The target is a HicB family antitoxin of a type II toxin-antitoxin system, from the Terrabacteria group, and this sequence may be one domain of it: MKTKTREAKTLKDYLKFQYPITLYPEIEGGYTVEIKELPGCITQGETLEEALEMIEDAKTAWITVNLELGNPIPLPSTERKYSGRFVVRLPSTLHQQLAEEAERNGVSLNQMVSTLLAERHGKNSRL

The starting design is a minibinder of 85 residues: QKKKKKTKKKRFSRRDIRVANFFLQLFLFFYKLIRKKAKKNGDEESLQEAKELLKFFLEGFKGDFSPDSFRDLFRKFRRLFFKLK

Co-folded model of the target and the binder:
Amino acid sequence: MKTKTREAKTLKDYLKFQYPITLYPEIEGGYTVEIKELPGCITQGETLEEALEMIEDAKTAWITVNLELGNPIPLPSTERKYSGRFVVRLPSTLHQQLAEEAERNGVSLNQMVSTLLAERHGKNSRL
Amino acid sequence: QKKKKKTKKKRFSRRDIRVANFFLQLFLFFYKLIRKKAKKNGDEESLQEAKELLKFFLEGFKGDFSPDSFRDLFRKFRRLFFKLK
């Protein structure tokens, strides 16, 4: 009865994710390897093969430790899902101007902002 | 001229990387042994103490690789391990 059910990801789930790795060949030979999205997940090997094995071990240990401690583990950028919802902080005067403009046009603030972002993004995509 | 920068994030030397990775593997090895023994004995206090030590290591691993700090943590892990029968 120790805990409620929750849909927590397990070590096995995290090991399926493809976190980008970064390799740094060293002038004296060997390689330093890190997973930038897992802060502190870094290792070194004398050969490329060894370095790749060592970073997989470091990734496993990193994730295991953070799961044991209950710390959040970042998803890799390749696994992000975009819900379409995010929080924006605006200067209060801009917030007021947009809200008043939305009211005058009979739309929600959210709809007005969505439209403005879409229009601006379309221009930048072509240029 | 301007942006010099940015983060003061500590850079890891090649030696610091080897030392940190060694301690990560060592502490995880001892933690797993302590967890197994503590669960077998029903000793939740030792398990909680081992988790606290692991937490302190992880915080140092992210920001500061002081050898003295890791040595102190290793002594505490070793003491906890030998306290379990």

The site combines a helical face of the target, from Met54 to Leu69, with strands and loops that include Tyr24, Glu26 and the stretch from Pro39 to Glu46. All structures here are computed, and the effect of each edit is inferred from those predictions rather than measured. Each mutant is compared with the template, meaning the best design so far. The first template is the starting design, which the model cannot place reliably on the target.

## Mutant 1: positions 31, 51 and 54

For predicted binding to the target, the combination of p.Tyr31His, p.Lys51Val and p.Leu54Tyr is detrimental. It shrinks an aromatic ring in the binder's first helix, and removes a charge and adds a ring in the second. Neither design has a dependable pose, so contacts cannot explain the loss.

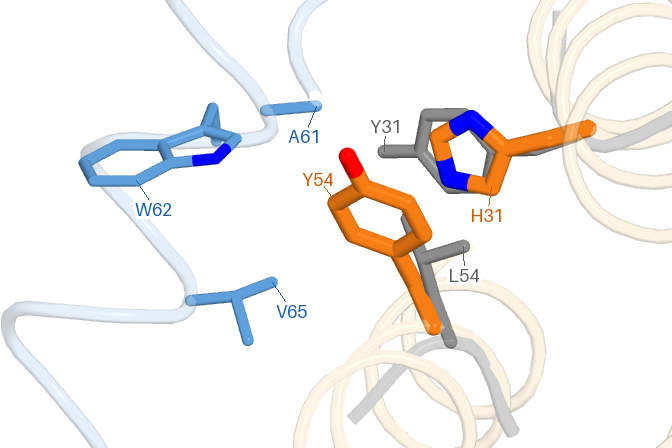
Edits p.Leu54Tyr and p.Tyr31His near target Ala61, Trp62 and Val65, with the old binder laid onto the new pose, old side chains gray, new ones orange and target residues blue. Dashes in these pictures mark polar contacts in a single prediction; a bond that most other predictions lack is treated as absent in the text.

## Mutant 2: position 55

Per the model, binding after p.Lys55Val moves downward relative to the template. Valine branches at its beta carbon and generally suits a helix less well than lysine, which may matter in the binder's second helix. The interface remains too uncertain to say more.

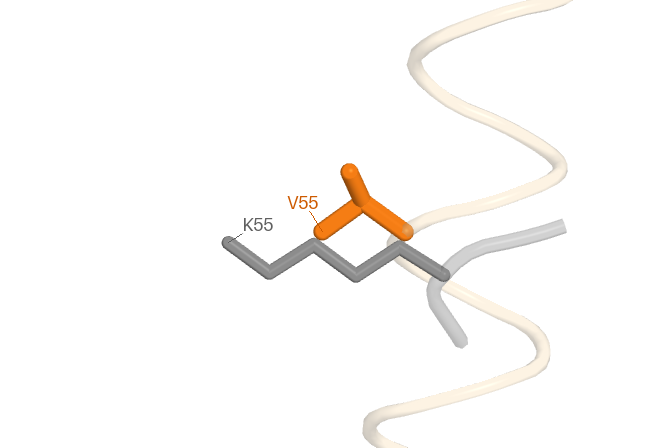
Edit p.Lys55Val, with the old binder laid onto the new pose and no target residue near enough to draw.

## Mutant 3: positions 14, 31 and 51

I would call p.Arg14Leu with p.Tyr31Arg and p.Lys51Tyr a predicted loser for binding the target. Positive charge leaves binder positions 14 and 51 and appears at 31. Without a settled pose before or after, the edits cannot be told apart.

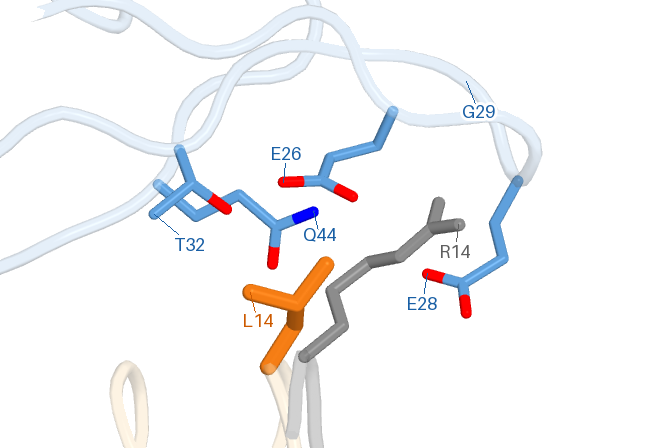
Edit p.Arg14Leu near target Glu26, Glu28 and Gln44.

## Mutant 4: positions 12 and 54

Together, p.Phe12Leu and p.Leu54Ile are detrimental to modelled binding. Both preserve hydrophobic character, one removing a ring from a binder loop and the other shifting a branch point in the second helix. Again there are no trustworthy contacts to interpret.

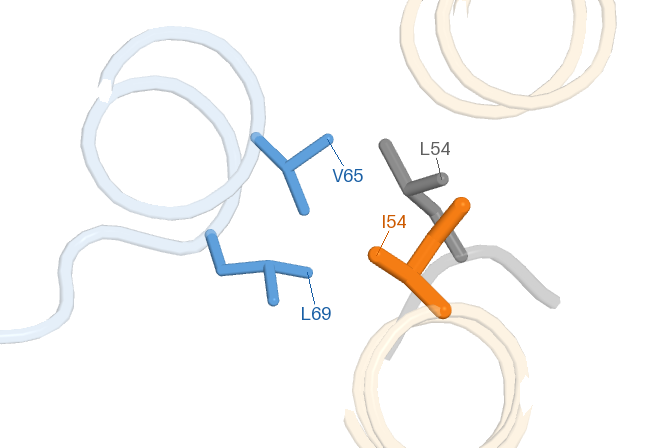
Edit p.Leu54Ile near target Val65 and Leu69.

## Mutant 5: positions 25 and 62

After p.Gln25Met and p.Lys62Arg, computed binding moves downward. The binder's first helix loses a hydrogen-bonding amide, while its second keeps a positive charge in bulkier form. The pose is still unresolved, and the starting design remains the template.

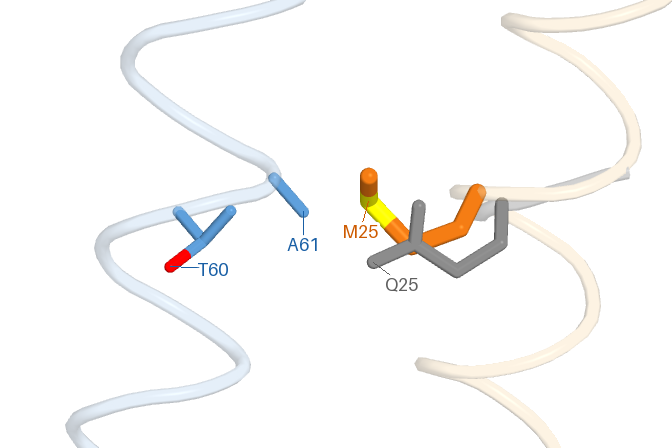
Edit p.Gln25Met near target Thr60 and Ala61, with the old binder laid onto the new pose.

## Mutant 6: position 58

I would call p.Leu58Asn a predicted winner for binding the target. The binder now takes a definite position, with Asn58 of its second helix against target Val65 and Leu69. A polar residue is an unexpected partner for these hydrophobic groups, but target Asn66 lies close by, and a compact amide may suit that mixed surface better than leucine. This mutant becomes the template.

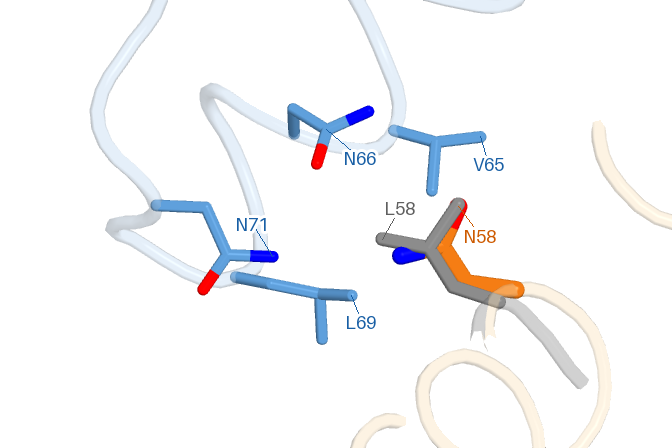
Edit p.Leu58Asn near target Val65, Asn66, Leu69 and Asn71.

## Mutant 7: positions 11 and 58

For predicted binding, p.Arg11Ile with p.Asn58Lys is strongly detrimental. In the template, the binder's loop residue Arg11 lies against target Tyr24, and Asn58 meets target Val65 and Leu69. The mutant has no reliable pose. A long, charged lysine may fit poorly where asparagine sat, although losing the arginine could also be responsible.

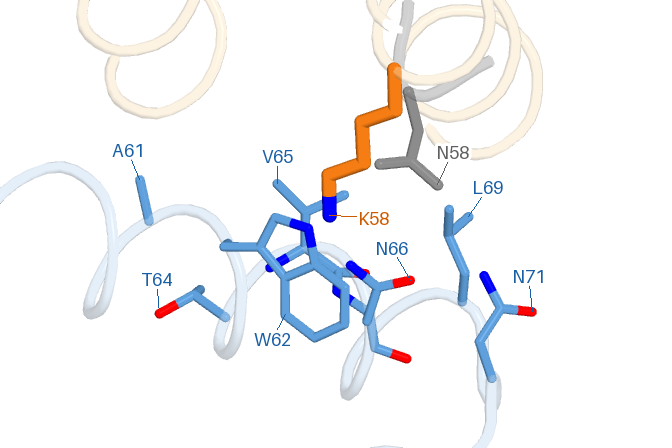
Edit p.Asn58Lys near target Val65, Asn66 and Leu69, with the mutant laid onto the earlier design's pose.

## Mutant 8: position 25

Per the model, binding after p.Gln25Leu moves downward. Gln25, in the binder's first helix, forms a hydrogen bond to the backbone of target Asp57. Leucine cannot make that bond, and the placement becomes uncertain. The amide therefore appears useful, in keeping with the earlier loss in the mutant carrying methionine here.

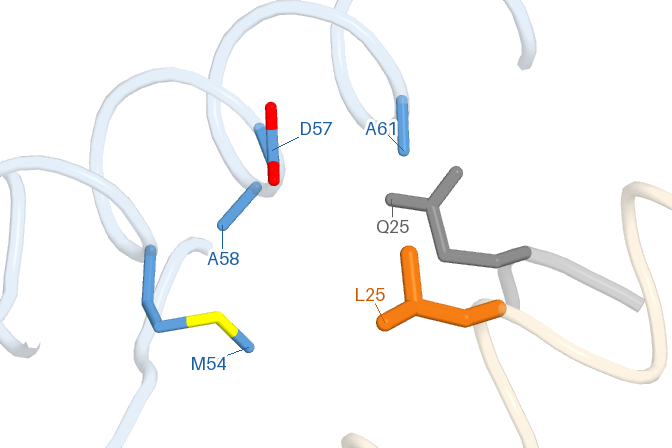
Edit p.Gln25Leu near target Met54, Asp57, Ala58 and Ala61.

## Mutant 9: position 21

I would call p.Asn21Leu a heavy loser for predicted binding. From the first helix, binder Asn21 rests against target Thr43 and hydrogen-bonds both to it and to the backbone of target Ile42. Leucine is similar in shape but offers neither donor nor acceptor. The pose is no longer dependable, probably because this target strand needs a polar partner.

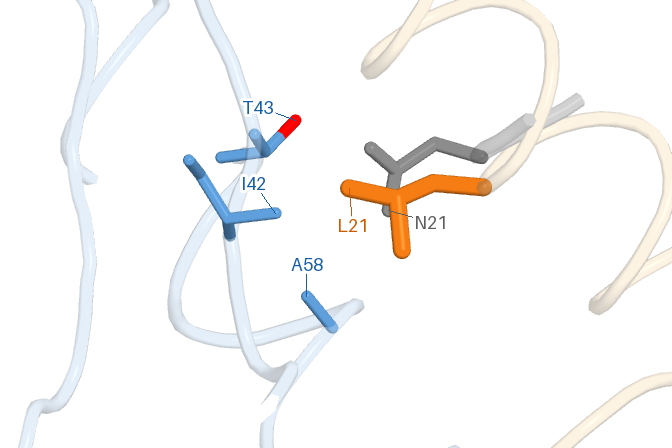
Edit p.Asn21Leu near target Ile42, Thr43 and Ala58, with the mutant laid onto the earlier design's pose.

## Mutant 10: positions 28 and 62

The pair p.Leu28Ile and p.Lys62Ser is strongly detrimental to computed binding. Binder Leu28 nestles against Ala61, Thr64 and Val65 on the target helix, while binder Lys62 only grazes target Pro39 and Asn66. The mutant cannot be placed with confidence. Isoleucine's different branching may spoil a close fit, but the shortening at 62 could contribute too.

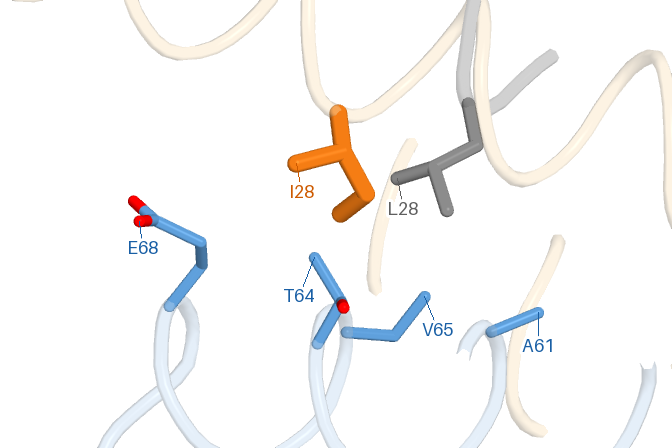
Edit p.Leu28Ile near target Ala61, Thr64, Val65 and Glu68.

## Mutant 11: positions 17 and 18

Modelled binding moves sharply downward after p.Ile17Asn and p.Arg18Lys. In the template's first helix, Ile17 covers target Ile42 and Thr43, and Arg18 lies along target Gln44 and forms a salt bridge with target Glu50. No clear pose survives. A polar amide beside the target's isoleucine, or lysine's shorter reach, could account for this.

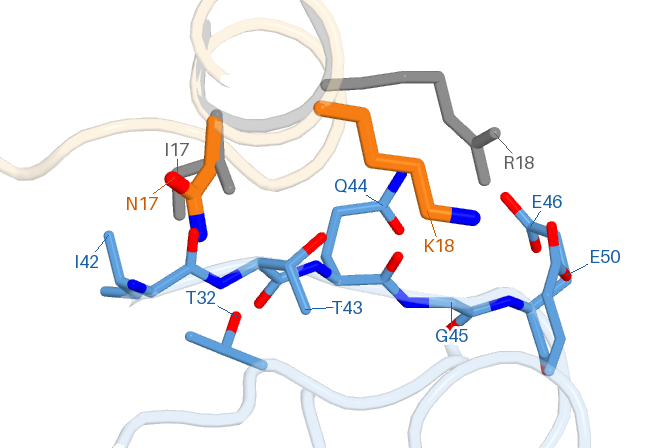
Edits p.Ile17Asn and p.Arg18Lys near target Ile42, Thr43, Gln44 and Glu50, with the mutant laid onto the earlier design's pose.

## Mutant 12: positions 24 and 28

I would call p.Leu24Val with p.Leu28Met a predicted loser. Both binder leucines touch target Ala61, and Leu28 also reaches target Thr64 and Val65. The replacements are still hydrophobic, yet the pose becomes doubtful, suggesting that side-chain length or shape matters against this helix.

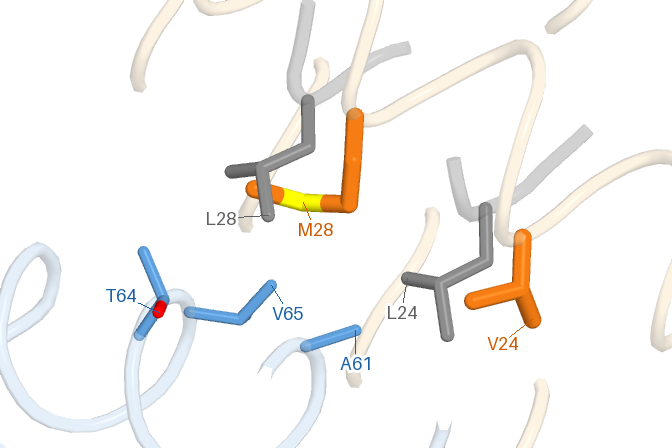
Edits p.Leu28Met and p.Leu24Val near target Ala61, Thr64 and Val65.

## Mutant 13: position 55

For predicted binding, p.Lys55Ile is detrimental. Binder Lys55 leans on target Leu69, so a hydrophobic replacement might seem suitable, but the mutant lacks a secure pose. Like valine before it, isoleucine is beta-branched, and bulk so near the backbone may be awkward at this helical position.

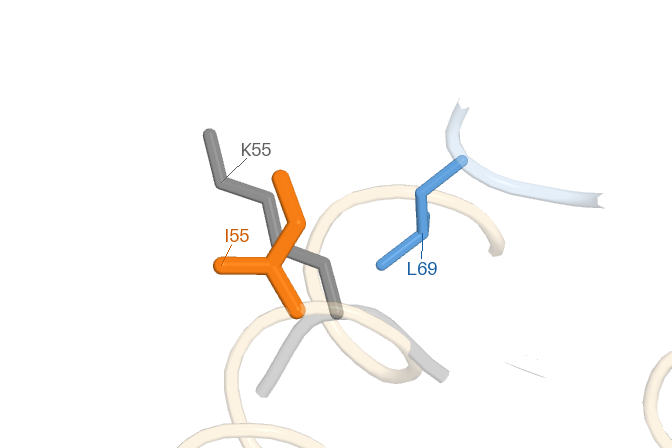
Edit p.Lys55Ile near target Leu69.

## Mutant 14: positions 14, 55 and 61

Per the model, binding after p.Arg14Lys, p.Lys55Ala and p.Phe61Leu moves upward. Binder residue 14 keeps its charge and its hydrogen bond to the backbone of target Gly29, while shifting from target Glu26 to Glu28. Binder Ala55 still touches target Leu69, and Leu61 only brushes target Gly40, where phenylalanine made fuller contact.

These contacts do not clearly explain the gain. Alanine's preference for helices may help, but no edit is tested alone. All three pass into the template.

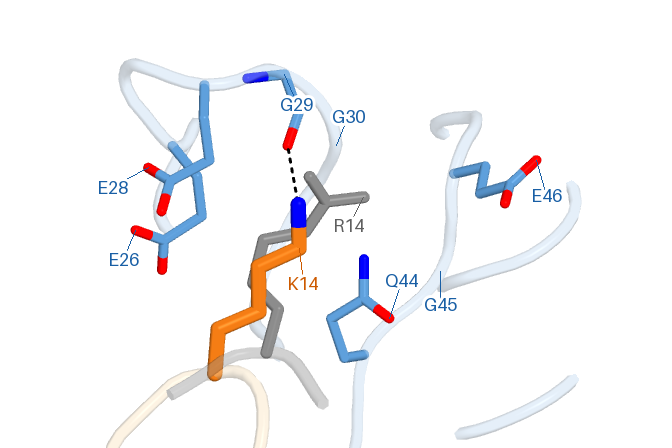
Edit p.Arg14Lys near target Glu26, Glu28, Gly29 and Glu46.

## Mutant 15: position 55

I would call p.Ala55Pro a heavy loser for predicted binding. The contact between binder Ala55 and target Leu69 gives way to an unresolved interface. Proline lacks a backbone amide hydrogen and probably distorts the second helix, which also carries binder Asn58.

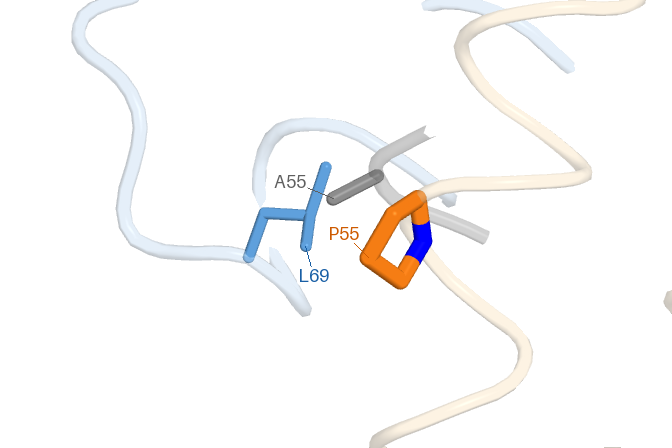
Edit p.Ala55Pro near target Leu69.

## Mutant 16: positions 12 and 17

For computed binding, p.Phe12Tyr with p.Ile17Ala is strongly beneficial. The binder's loop residue Phe12 has no stable contact, whereas Tyr12 settles against target Ile42. Binder Ala17 retains isoleucine's contacts with target Ile42 and Thr43 but gives up Gln44. Elsewhere, binder Lys10 gains contacts with target Tyr24 and Thr32 and a salt bridge with Glu26, while binder Asn21 loses its bond to the target Ile42 backbone.

The smaller residue at 17 may let the loop approach the target's strands, although the two effects cannot be separated. Both edits are carried forward.

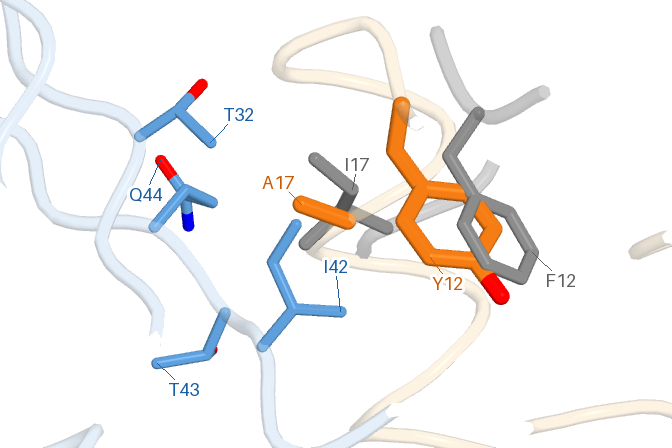
Edits p.Ile17Ala and p.Phe12Tyr near target Thr32, Ile42, Thr43 and Gln44.

## Mutant 17: positions 14, 17 and 28

Predicted binding moves sharply downward after p.Lys14Ile, p.Ala17Glu and p.Leu28Lys. In the current template, Lys14 touches target Glu26 and Gln44, bonds to the Gly29 backbone and forms a salt bridge with Glu46. Isoleucine can supply neither polar interaction. The other edits put charges where binder Ala17 meets target Ile42 and Thr43, and where binder Leu28 meets target Ala61, Thr64 and Val65. Any of these apparent mismatches could explain why the pose dissolves.

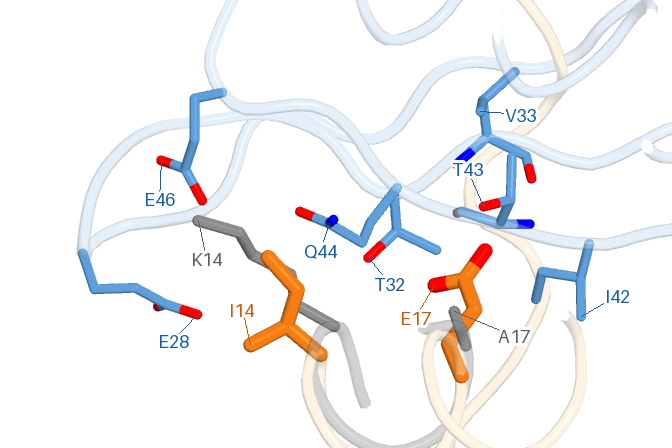
Edits p.Lys14Ile and p.Ala17Glu near target Glu28, Ile42, Thr43 and Glu46, with the mutant laid onto the earlier design's pose.

## Mutant 18: position 20

I would call p.Ala20Met a predicted winner for binding the target. Ala20, in the binder's first helix, scarcely reaches target Ile42, whereas the longer, flexible methionine lies against it and plausibly buries more hydrophobic surface. In the binder loop, Arg11 takes over from Lys10 the contact with target Tyr24 and the salt bridge with Glu26, and Lys10 also leaves target Thr32. The edit is kept.

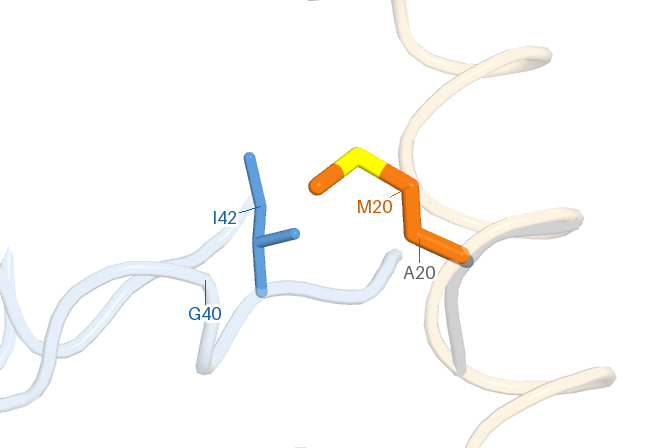
Edit p.Ala20Met near target Gly40 and Ile42.

## The resulting design

Mutant 18 is the best design overall, with a confidently modelled interface and far better predicted binding than the start. It carries p.Phe12Tyr, p.Arg14Lys, p.Ile17Ala, p.Ala20Met, p.Lys55Ala, p.Leu58Asn and p.Phe61Leu.

Its sequence is: QKKKKKTKKKRYSKRDARVMNFFLQLFLFFYKLIRKKAKKNGDEESLQEAKELLAFFNEGLKGDFSPDSFRDLFRKFRRLFFKLK

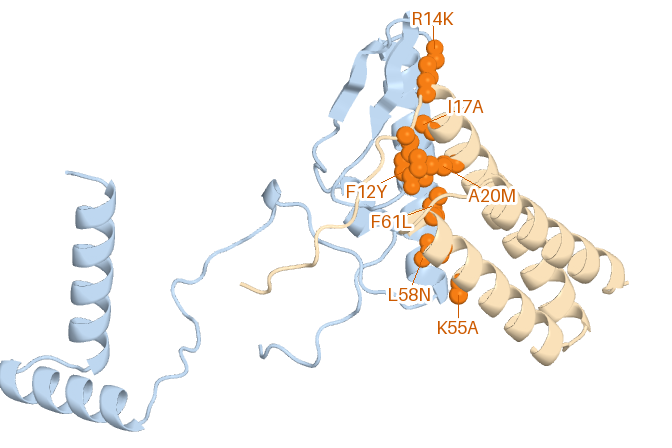
The whole final complex, with the target pale blue, the binder pale orange and side chains that differ from the start as orange spheres.

Along the target's strands, the predictions favor gathering binder Tyr12, a small Ala17 and a longer hydrophobic Met20 around target Ile42. Positive side chains at binder positions 11 and 14 pair with target Glu26 and Glu46, and binder Arg18 lies along target Gln44. The strongest evidence for particular polar groups, from single edits, supports the binder's amides: Asn21 bonds to target Thr43, Gln25 to the target Asp57 backbone, and Asn58, in the final model, to target Asn66.

Against the target helix, the predictions favor leucines at binder positions 24 and 28, covering the patch around target Ala61, and a compact, helix-friendly residue at 55 beside target Leu69. Binder Leu54 meets target Val65 and Leu69, and binder Tyr31 and Arg35 provide a hydrogen bond and a salt bridge to target Glu68. Binder Leu61 rests on target Gly40, while Lys62 contacts target Pro39 and Trp62 and bonds to Asn66.

The predictions disfavor leucine in place of the binder's amides at 21, 25 and 58, and proline or beta-branched residues at 55. More tentatively, because these edits occur only in combinations, they argue against removing the charge at 11 or 14, placing polar or charged groups at 17, and replacing the leucines at 24, 28 or 54.